Designing a minibinder against ribonuclease VapC

The target is the bacterial ribonuclease VapC.

Target sequence: MKYFLDSNIVIYFIKGKFRKIGEKLEEHEKDIVIPSVVLAELEYGARNSSDYEKTISVYKAFFDLYPTAVFDKKSSVEYGKLRKILSSNGIIIGPNDMMIAATVLANDGTLITHNVEEFSRVEGLLIEDWTTECVVK

Starting binder sequence: MSDEEVIALVGREFRRTGSLERAIRLLRRELRRIGWSDEEIEEVASALSEAPPRSPLKFFWVLNDAVARVARRR

Here is the predicted structure of the unmutated complex.
Amino acid sequence: MKYFLDSNIVIYFIKGKFRKIGEKLEEHEKDIVIPSVVLAELEYGARNSSDYEKTISVYKAFFDLYPTAVFDKKSSVEYGKLRKILSSNGIIIGPNDMMIAATVLANDGTLITHNVEEFSRVEGLLIEDWTTECVVK
Amino acid sequence: MSDEEVIALVGREFRRTGSLERAIRLLRRELRRIGWSDEEIEEVASALSEAPPRSPLKFFWVLNDAVARVARRR
């Protein structure tokens, strides 16, 4: 099973906010993957910080530990499928979140996020929240 | 060079070589270059040596936590 990290999980780990994240990362170390859209979000977050070079250096030190899953042709197929279902039900989720979910679905993975309410709207997406004891979905 | 850039540099050395000793030697050198005292440097180095990390993730986690802890007191 591959575990895909969202941006906030990466930030929480680096800041030391939830020790469970580090424990789970250690447990699944060879199965962690970072979606390329998450890298884009972290790049933007670093540019919004008070010190870009300081912030991006720590982010790079972390994400260089793991492979990247690009938003590729297979991801675009999954994106079309999930977006059609959401729109048919009148459900709105963020465009970056749709691309992250599509990347995870394209790779038969599990998404690691604290934003369970938003992502749970995506049909067939396996979700875990490593900031809690609960297994979600 | 910032504390965070030292973390990134030292993490790359550990990942590349698998050598805790080489990584700690680089850490001491670079923290000294950016003005850390011997006591501050040794606090971070001892966190790594007292419970030697066996993986690049654990190395990053221990190092980042120790640097953040010492930096807050500077």

Every structure and binding outcome here comes from computation rather than experiment.

Design 1. Grafting K58Q onto the starting binder, the first parent sequence, is predicted to loosen its grip on the target. In binder helix 4, K58 only grazes target E26, whereas Q58 hydrogen-bonds to it, and binder R15 also settles against target D64. Despite these gains, losing a positive charge near the acidic E26 may be the larger effect. The parent sequence stays.

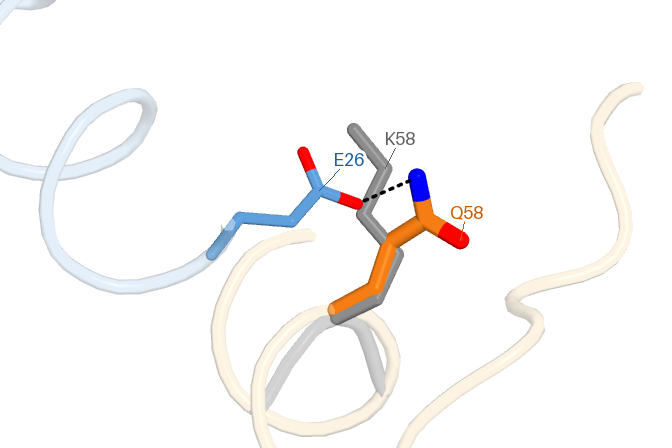
K58Q beside target E26, with the old side chain in gray, the new one in orange and the target in blue. Dashes in these pictures mark polar contacts in a single prediction; the text counts only contacts that most of the models share.

Design 2. Variant R15K, predicted outcome: a looser binder than the parent sequence. R15, in binder helix 1, brushes target A61, D64 and L65, while K15 makes a hydrogen bond to the D64 backbone. The charge is preserved, so arginine's reach or broad guanidinium group may matter, though the contacts do not clearly explain the loss. R15 stays.

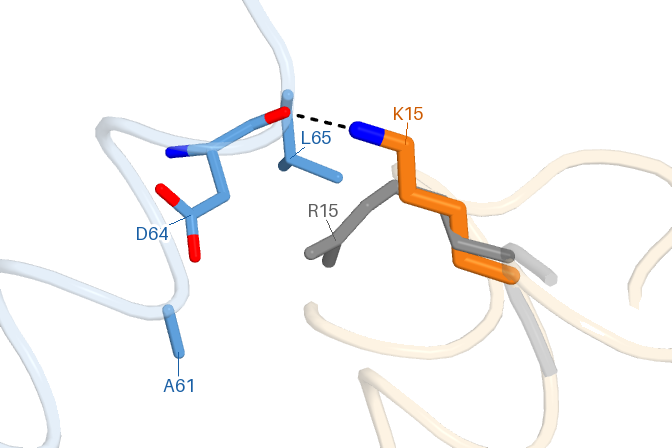
R15K with target A61, D64 and L65.

Design 3. With E5Q and A68L together, interaction with the target is predicted to be favoured. In binder helix 1, E5 sits near the like charge of target E53, while neutral Q5 lightly touches E53 and S57. In helix 4, A68 has no steady contact, but the longer L68 rests against target K15. Binder K58 also gains a salt bridge to target E26. Reduced repulsion and added packing are both plausible causes, and neither replacement can take sole credit. Both enter the parent sequence.

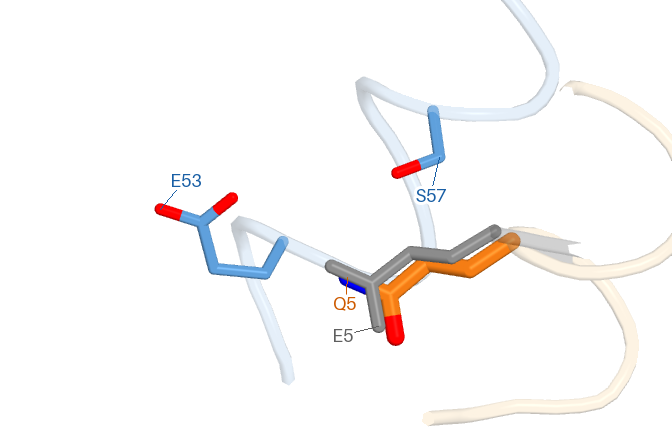
E5Q with target E53 and S57.

Design 4. By the model's reckoning, F60Y gives a far weaker binder than the parent sequence. F60, in binder helix 4, nestles among the hydrophobic target residues F13, I14, V58, A61 and F62. With Y60, the binder cannot be placed with confidence, so there are no reliable new contacts to compare. The patch probably lacks either the room or a polar partner for the added hydroxyl. F60 stays.

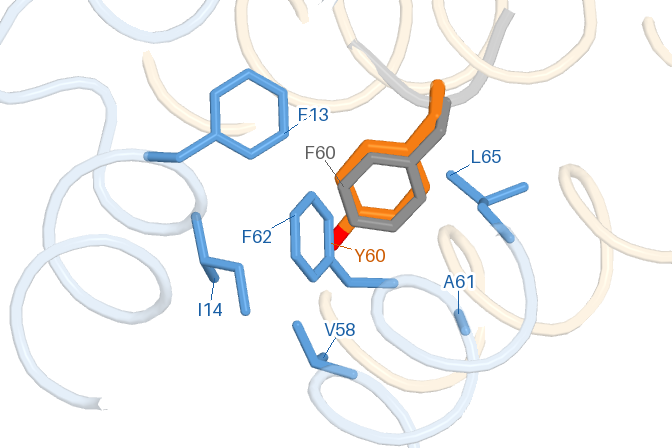
F60Y with target F13, I14, V58, A61, F62 and L65.

Design 5. Grafting F60L onto the parent sequence is expected to loosen its grip. L60 still meets target A61 and F62 but gives up F13, I14 and V58, and binder S55 loses its hydrogen bond to target E29. Leucine is nonpolar but apparently too small to span the patch. Taken with F60Y, this suggests that the site needs both the size and the nonpolar surface of phenylalanine, which is retained.

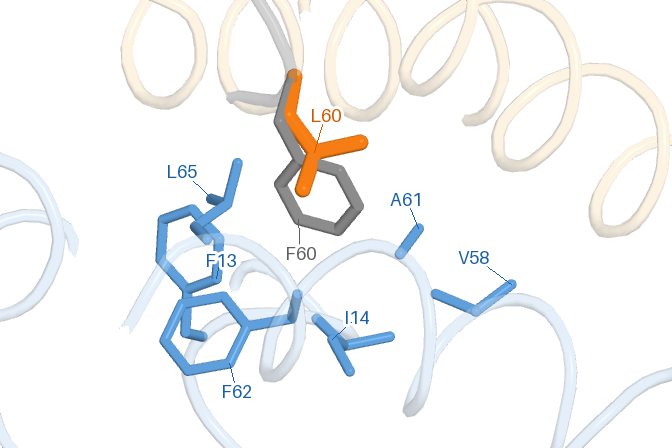
F60L with target F13, I14, V58, A61, F62 and L65.

Design 6. Variant K58E, predicted outcome: a far looser binder than the parent sequence. The salt bridge from binder K58 to target E26 gives way to two neighbouring carboxylates. Binder W61 gains contact with E26, but this seemingly cannot offset the repulsion. As with K58Q, the result points to a preference for positive charge here, and K58 stays.

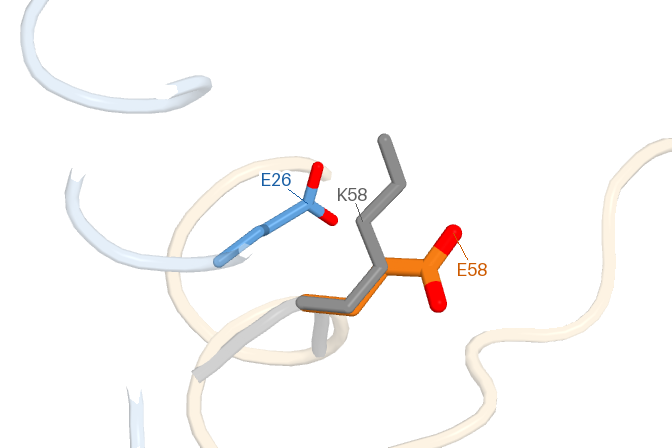
K58E beside target E26.

Design 7. Under the S2D replacement, interaction is predicted to be strongly disfavoured. S2, in the loop at the binder's N-terminus, lies against target K54. D2 keeps that contact but brings a negative charge close to target D51, and it forms no salt bridge with K54. Repulsion is the likely cost, and S2 stays.

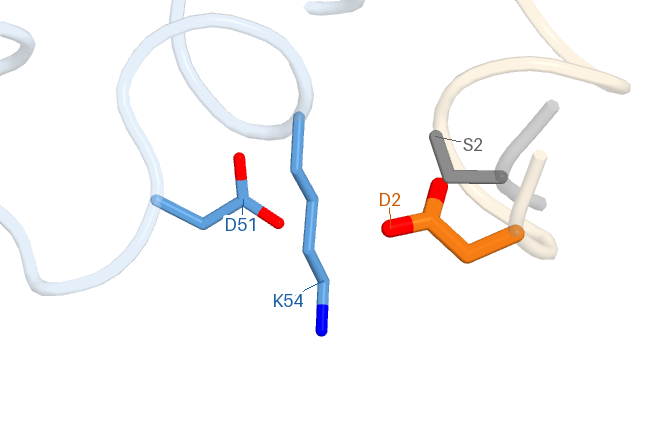
S2D with target D51 and K54.

Design 8. By the model's reckoning, the E4Q variant binds about as well as the parent sequence. In binder helix 1, E4 and Q4 both lean on target K54 and V58. The salt bridge that E4 makes with K54 in the starting binder is already absent from this parent, so side-chain shape may count for more than charge. E4 stays.

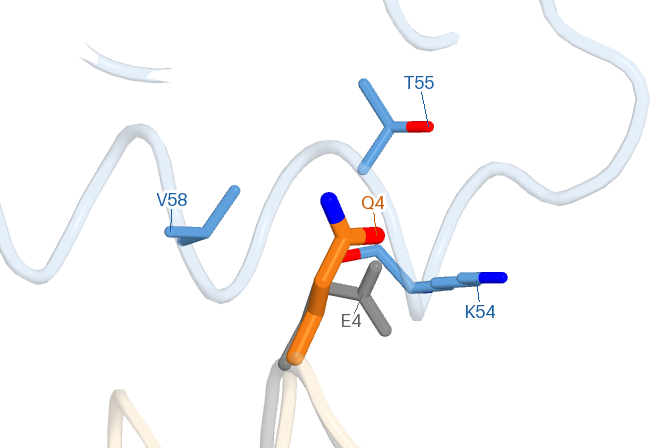
E4Q with target K54, T55 and V58.

Design 9. Grafting L57F onto the parent sequence is predicted to improve its grip. L57, in binder helix 4, contacts target F13, L25, E26, E29 and L65, and its backbone hydrogen-bonds to E29. F57 keeps all of this and also reaches target G22. Binder K58 gains packing against E26, while binder F60 loses touch with target I14. Glycine leaves open space on a helix surface, which the larger ring plausibly fills. F57 enters the parent sequence.

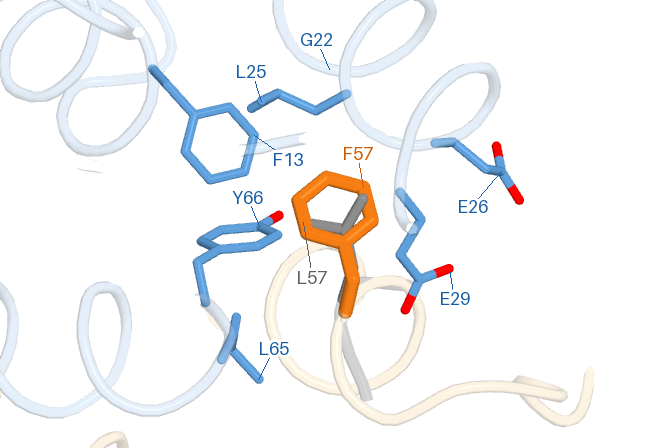
L57F with target F13, G22, L25, E26, E29, L65 and Y66.

Design 10. Variant R12K, predicted outcome: a binder about on par with the parent sequence. Neither side chain at this position in binder helix 1 holds a steady contact with the target. Nearby, binder R15 gains a salt bridge to target D64, without a clear overall benefit. R12 stays.

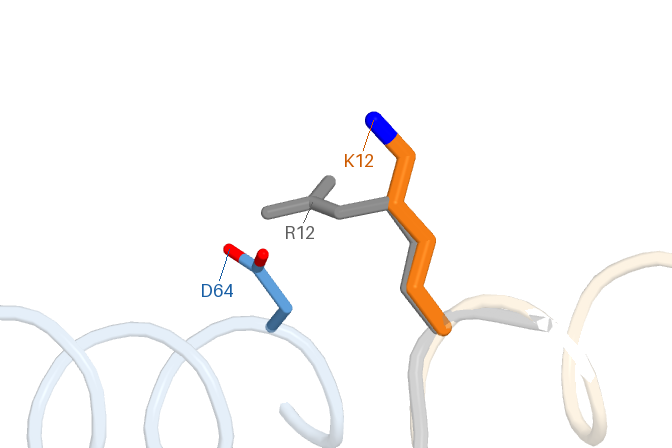
R12K with target D64.

Design 11. Under the G11A replacement, interaction is predicted to be favoured. Neither G11 nor A11 makes steady contact with the target, so the contacts do not explain the gain. Alanine favours helices more than glycine does and may steady binder helix 1, which presents E4, A8 and R15 to the target. A11 enters the parent sequence.

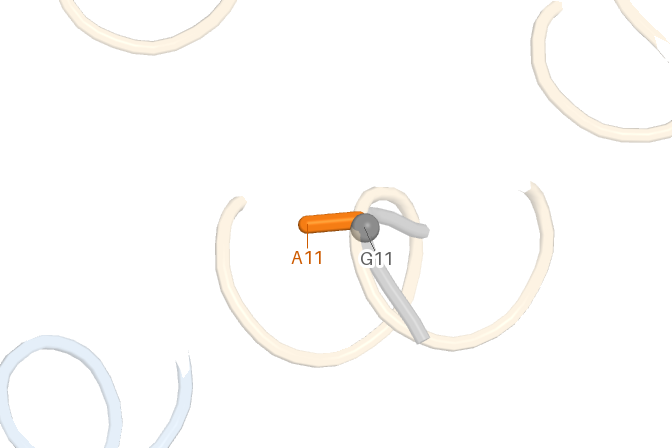
G11A, with no target residue close enough to be drawn.

Design 12. By the model's reckoning, the variant with E21R and S55R binds about as well as the parent sequence. Position 21, in binder helix 2, has no steady target contact before or after. In the loop preceding helix 4, S55 hydrogen-bonds to target E29. R55 instead lies along E29 and forms a salt bridge with it, but also approaches the positive target K30. Attraction and repulsion may partly cancel. Neither replacement is kept.

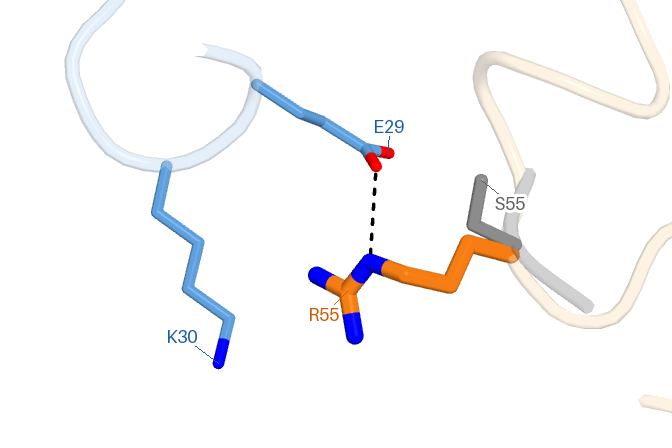
S55R with target E29 and K30.

Design 13. Grafting S55R and D65L onto the parent sequence is expected to leave its grip essentially unchanged. R55 again trades the serine's hydrogen bond for a salt bridge to target E29, close to K30. In binder helix 4, D65 has no steady contact, and L65 only skims target G16 and R19, probably burying little surface. Neither replacement is kept.

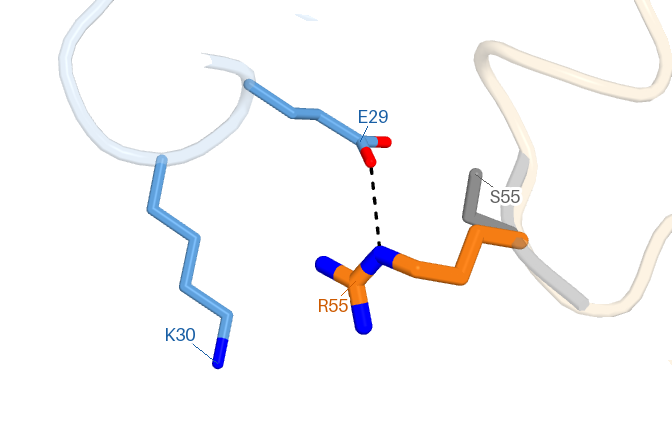
S55R, from the design that includes D65L, with target E29 and K30.

Design 14. Variant K58E, now in the parent carrying F57 and A11, predicted outcome: a looser binder. Binder K58 both rests against target E26 and forms a salt bridge with it, whereas E58 offers only a like charge. The penalty is smaller than in design 6, but the same electrostatic reading fits. K58 stays.

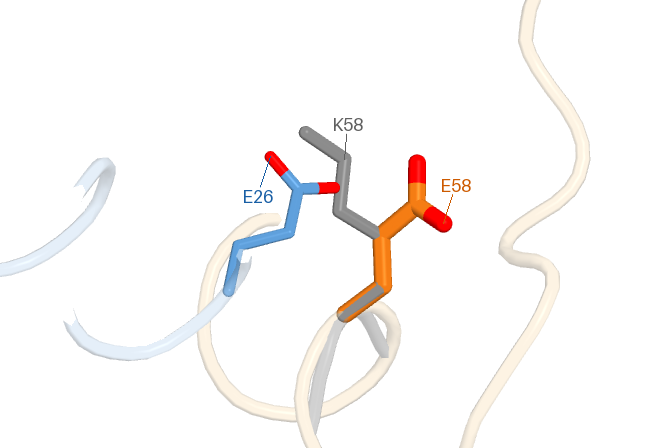
K58E beside target E26, in the binder carrying F57 and A11.

Design 15. With S19D and S55R together, interaction is predicted to be largely unaffected. Binder loop position 19 has no steady target contact as either serine or aspartate. R55 again replaces the hydrogen bond to target E29 with packing and a salt bridge, this time without a close approach to K30. Repulsion from K30 is therefore unlikely to be the whole explanation, and an exposed salt bridge may simply be worth little more than the serine's bond. Neither replacement is kept.

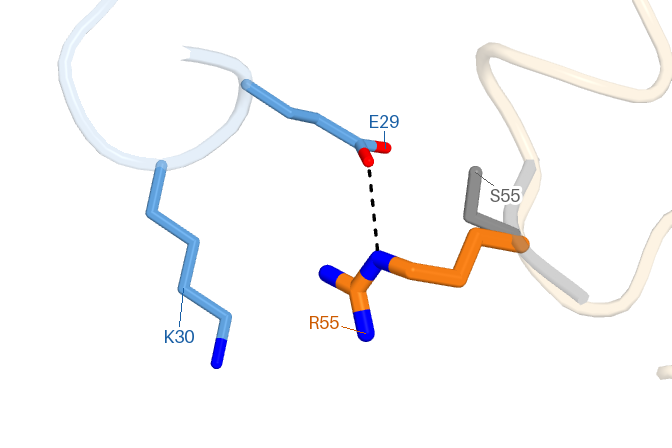
S55R, from the design that includes S19D, with target E29 and K30.

Design 16. By the model's reckoning, S2D in the current parent sequence gives a weaker binder. D2 keeps the serine's contact with target K54 but again sits near the like charge of D51, and binder F60 loses contact with target L65. The loss is milder than in design 7 and is consistent with the same repulsion. S2 stays.

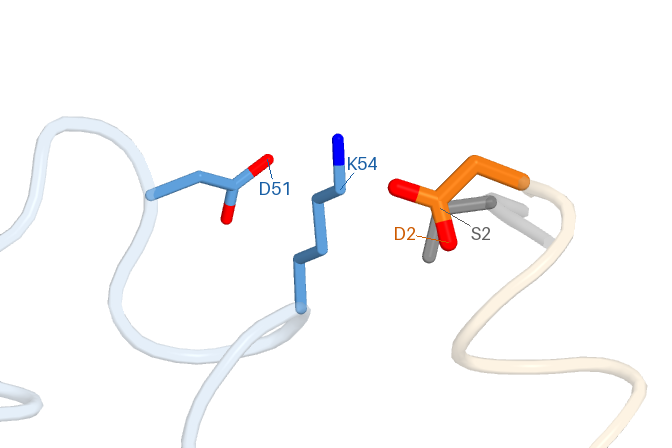
S2D with target D51 and K54, in the binder carrying F57 and A11.

The best design overall is design 11, which carries E5Q, G11A, L57F and A68L. It is predicted to bind far better than the starting binder, with a confidently modelled interface.

Final binder sequence: MSDEQVIALVAREFRRTGSLERAIRLLRRELRRIGWSDEEIEEVASALSEAPPRSPFKFFWVLNDAVLRVARRR

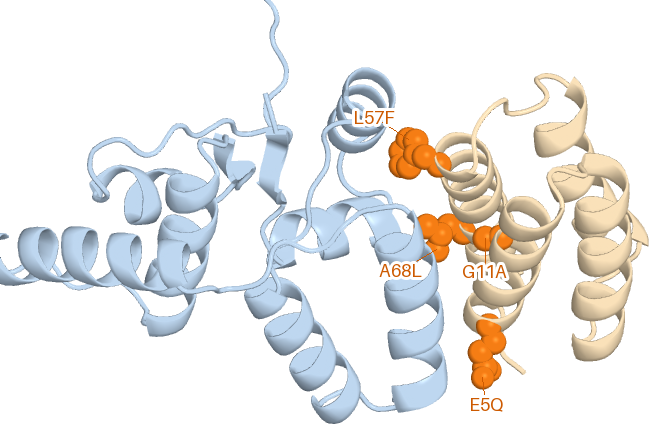
The final complex, with the target in pale blue, the binder in pale orange and side chains that differ from the start as orange spheres.

For this target, the predictions favour an aromatic core on binder helix 4. F60 covers target F13, V58, A61, F62 and L65, and fares better than either the smaller leucine or the more polar tyrosine. Phenylalanine is also preferred to leucine at binder position 57, where it reaches target G22. Binder W61, which is not varied, lies across target F13, R19, G22, E23 and E26. Further along the helix, binder N64 and R72 hydrogen-bond to the backbone of target I14 and K15, respectively.

Around this core, the predictions favour side chains that suit the target's acidic rim: lysine at binder position 58 for target E26, arginine at 15 for target D64, and serine at 55 for target E29, where arginine brings no clear gain in any pairing tried. They also favour Q5 and L68 as a pair, and alanine over glycine at 11, possibly for helix stability. Binder position 4 accepts glutamate or glutamine against target K54 and V58. The main things to avoid are negative charge at binder positions 2 and 58, near target D51 and E26, and disturbing the fit of F60.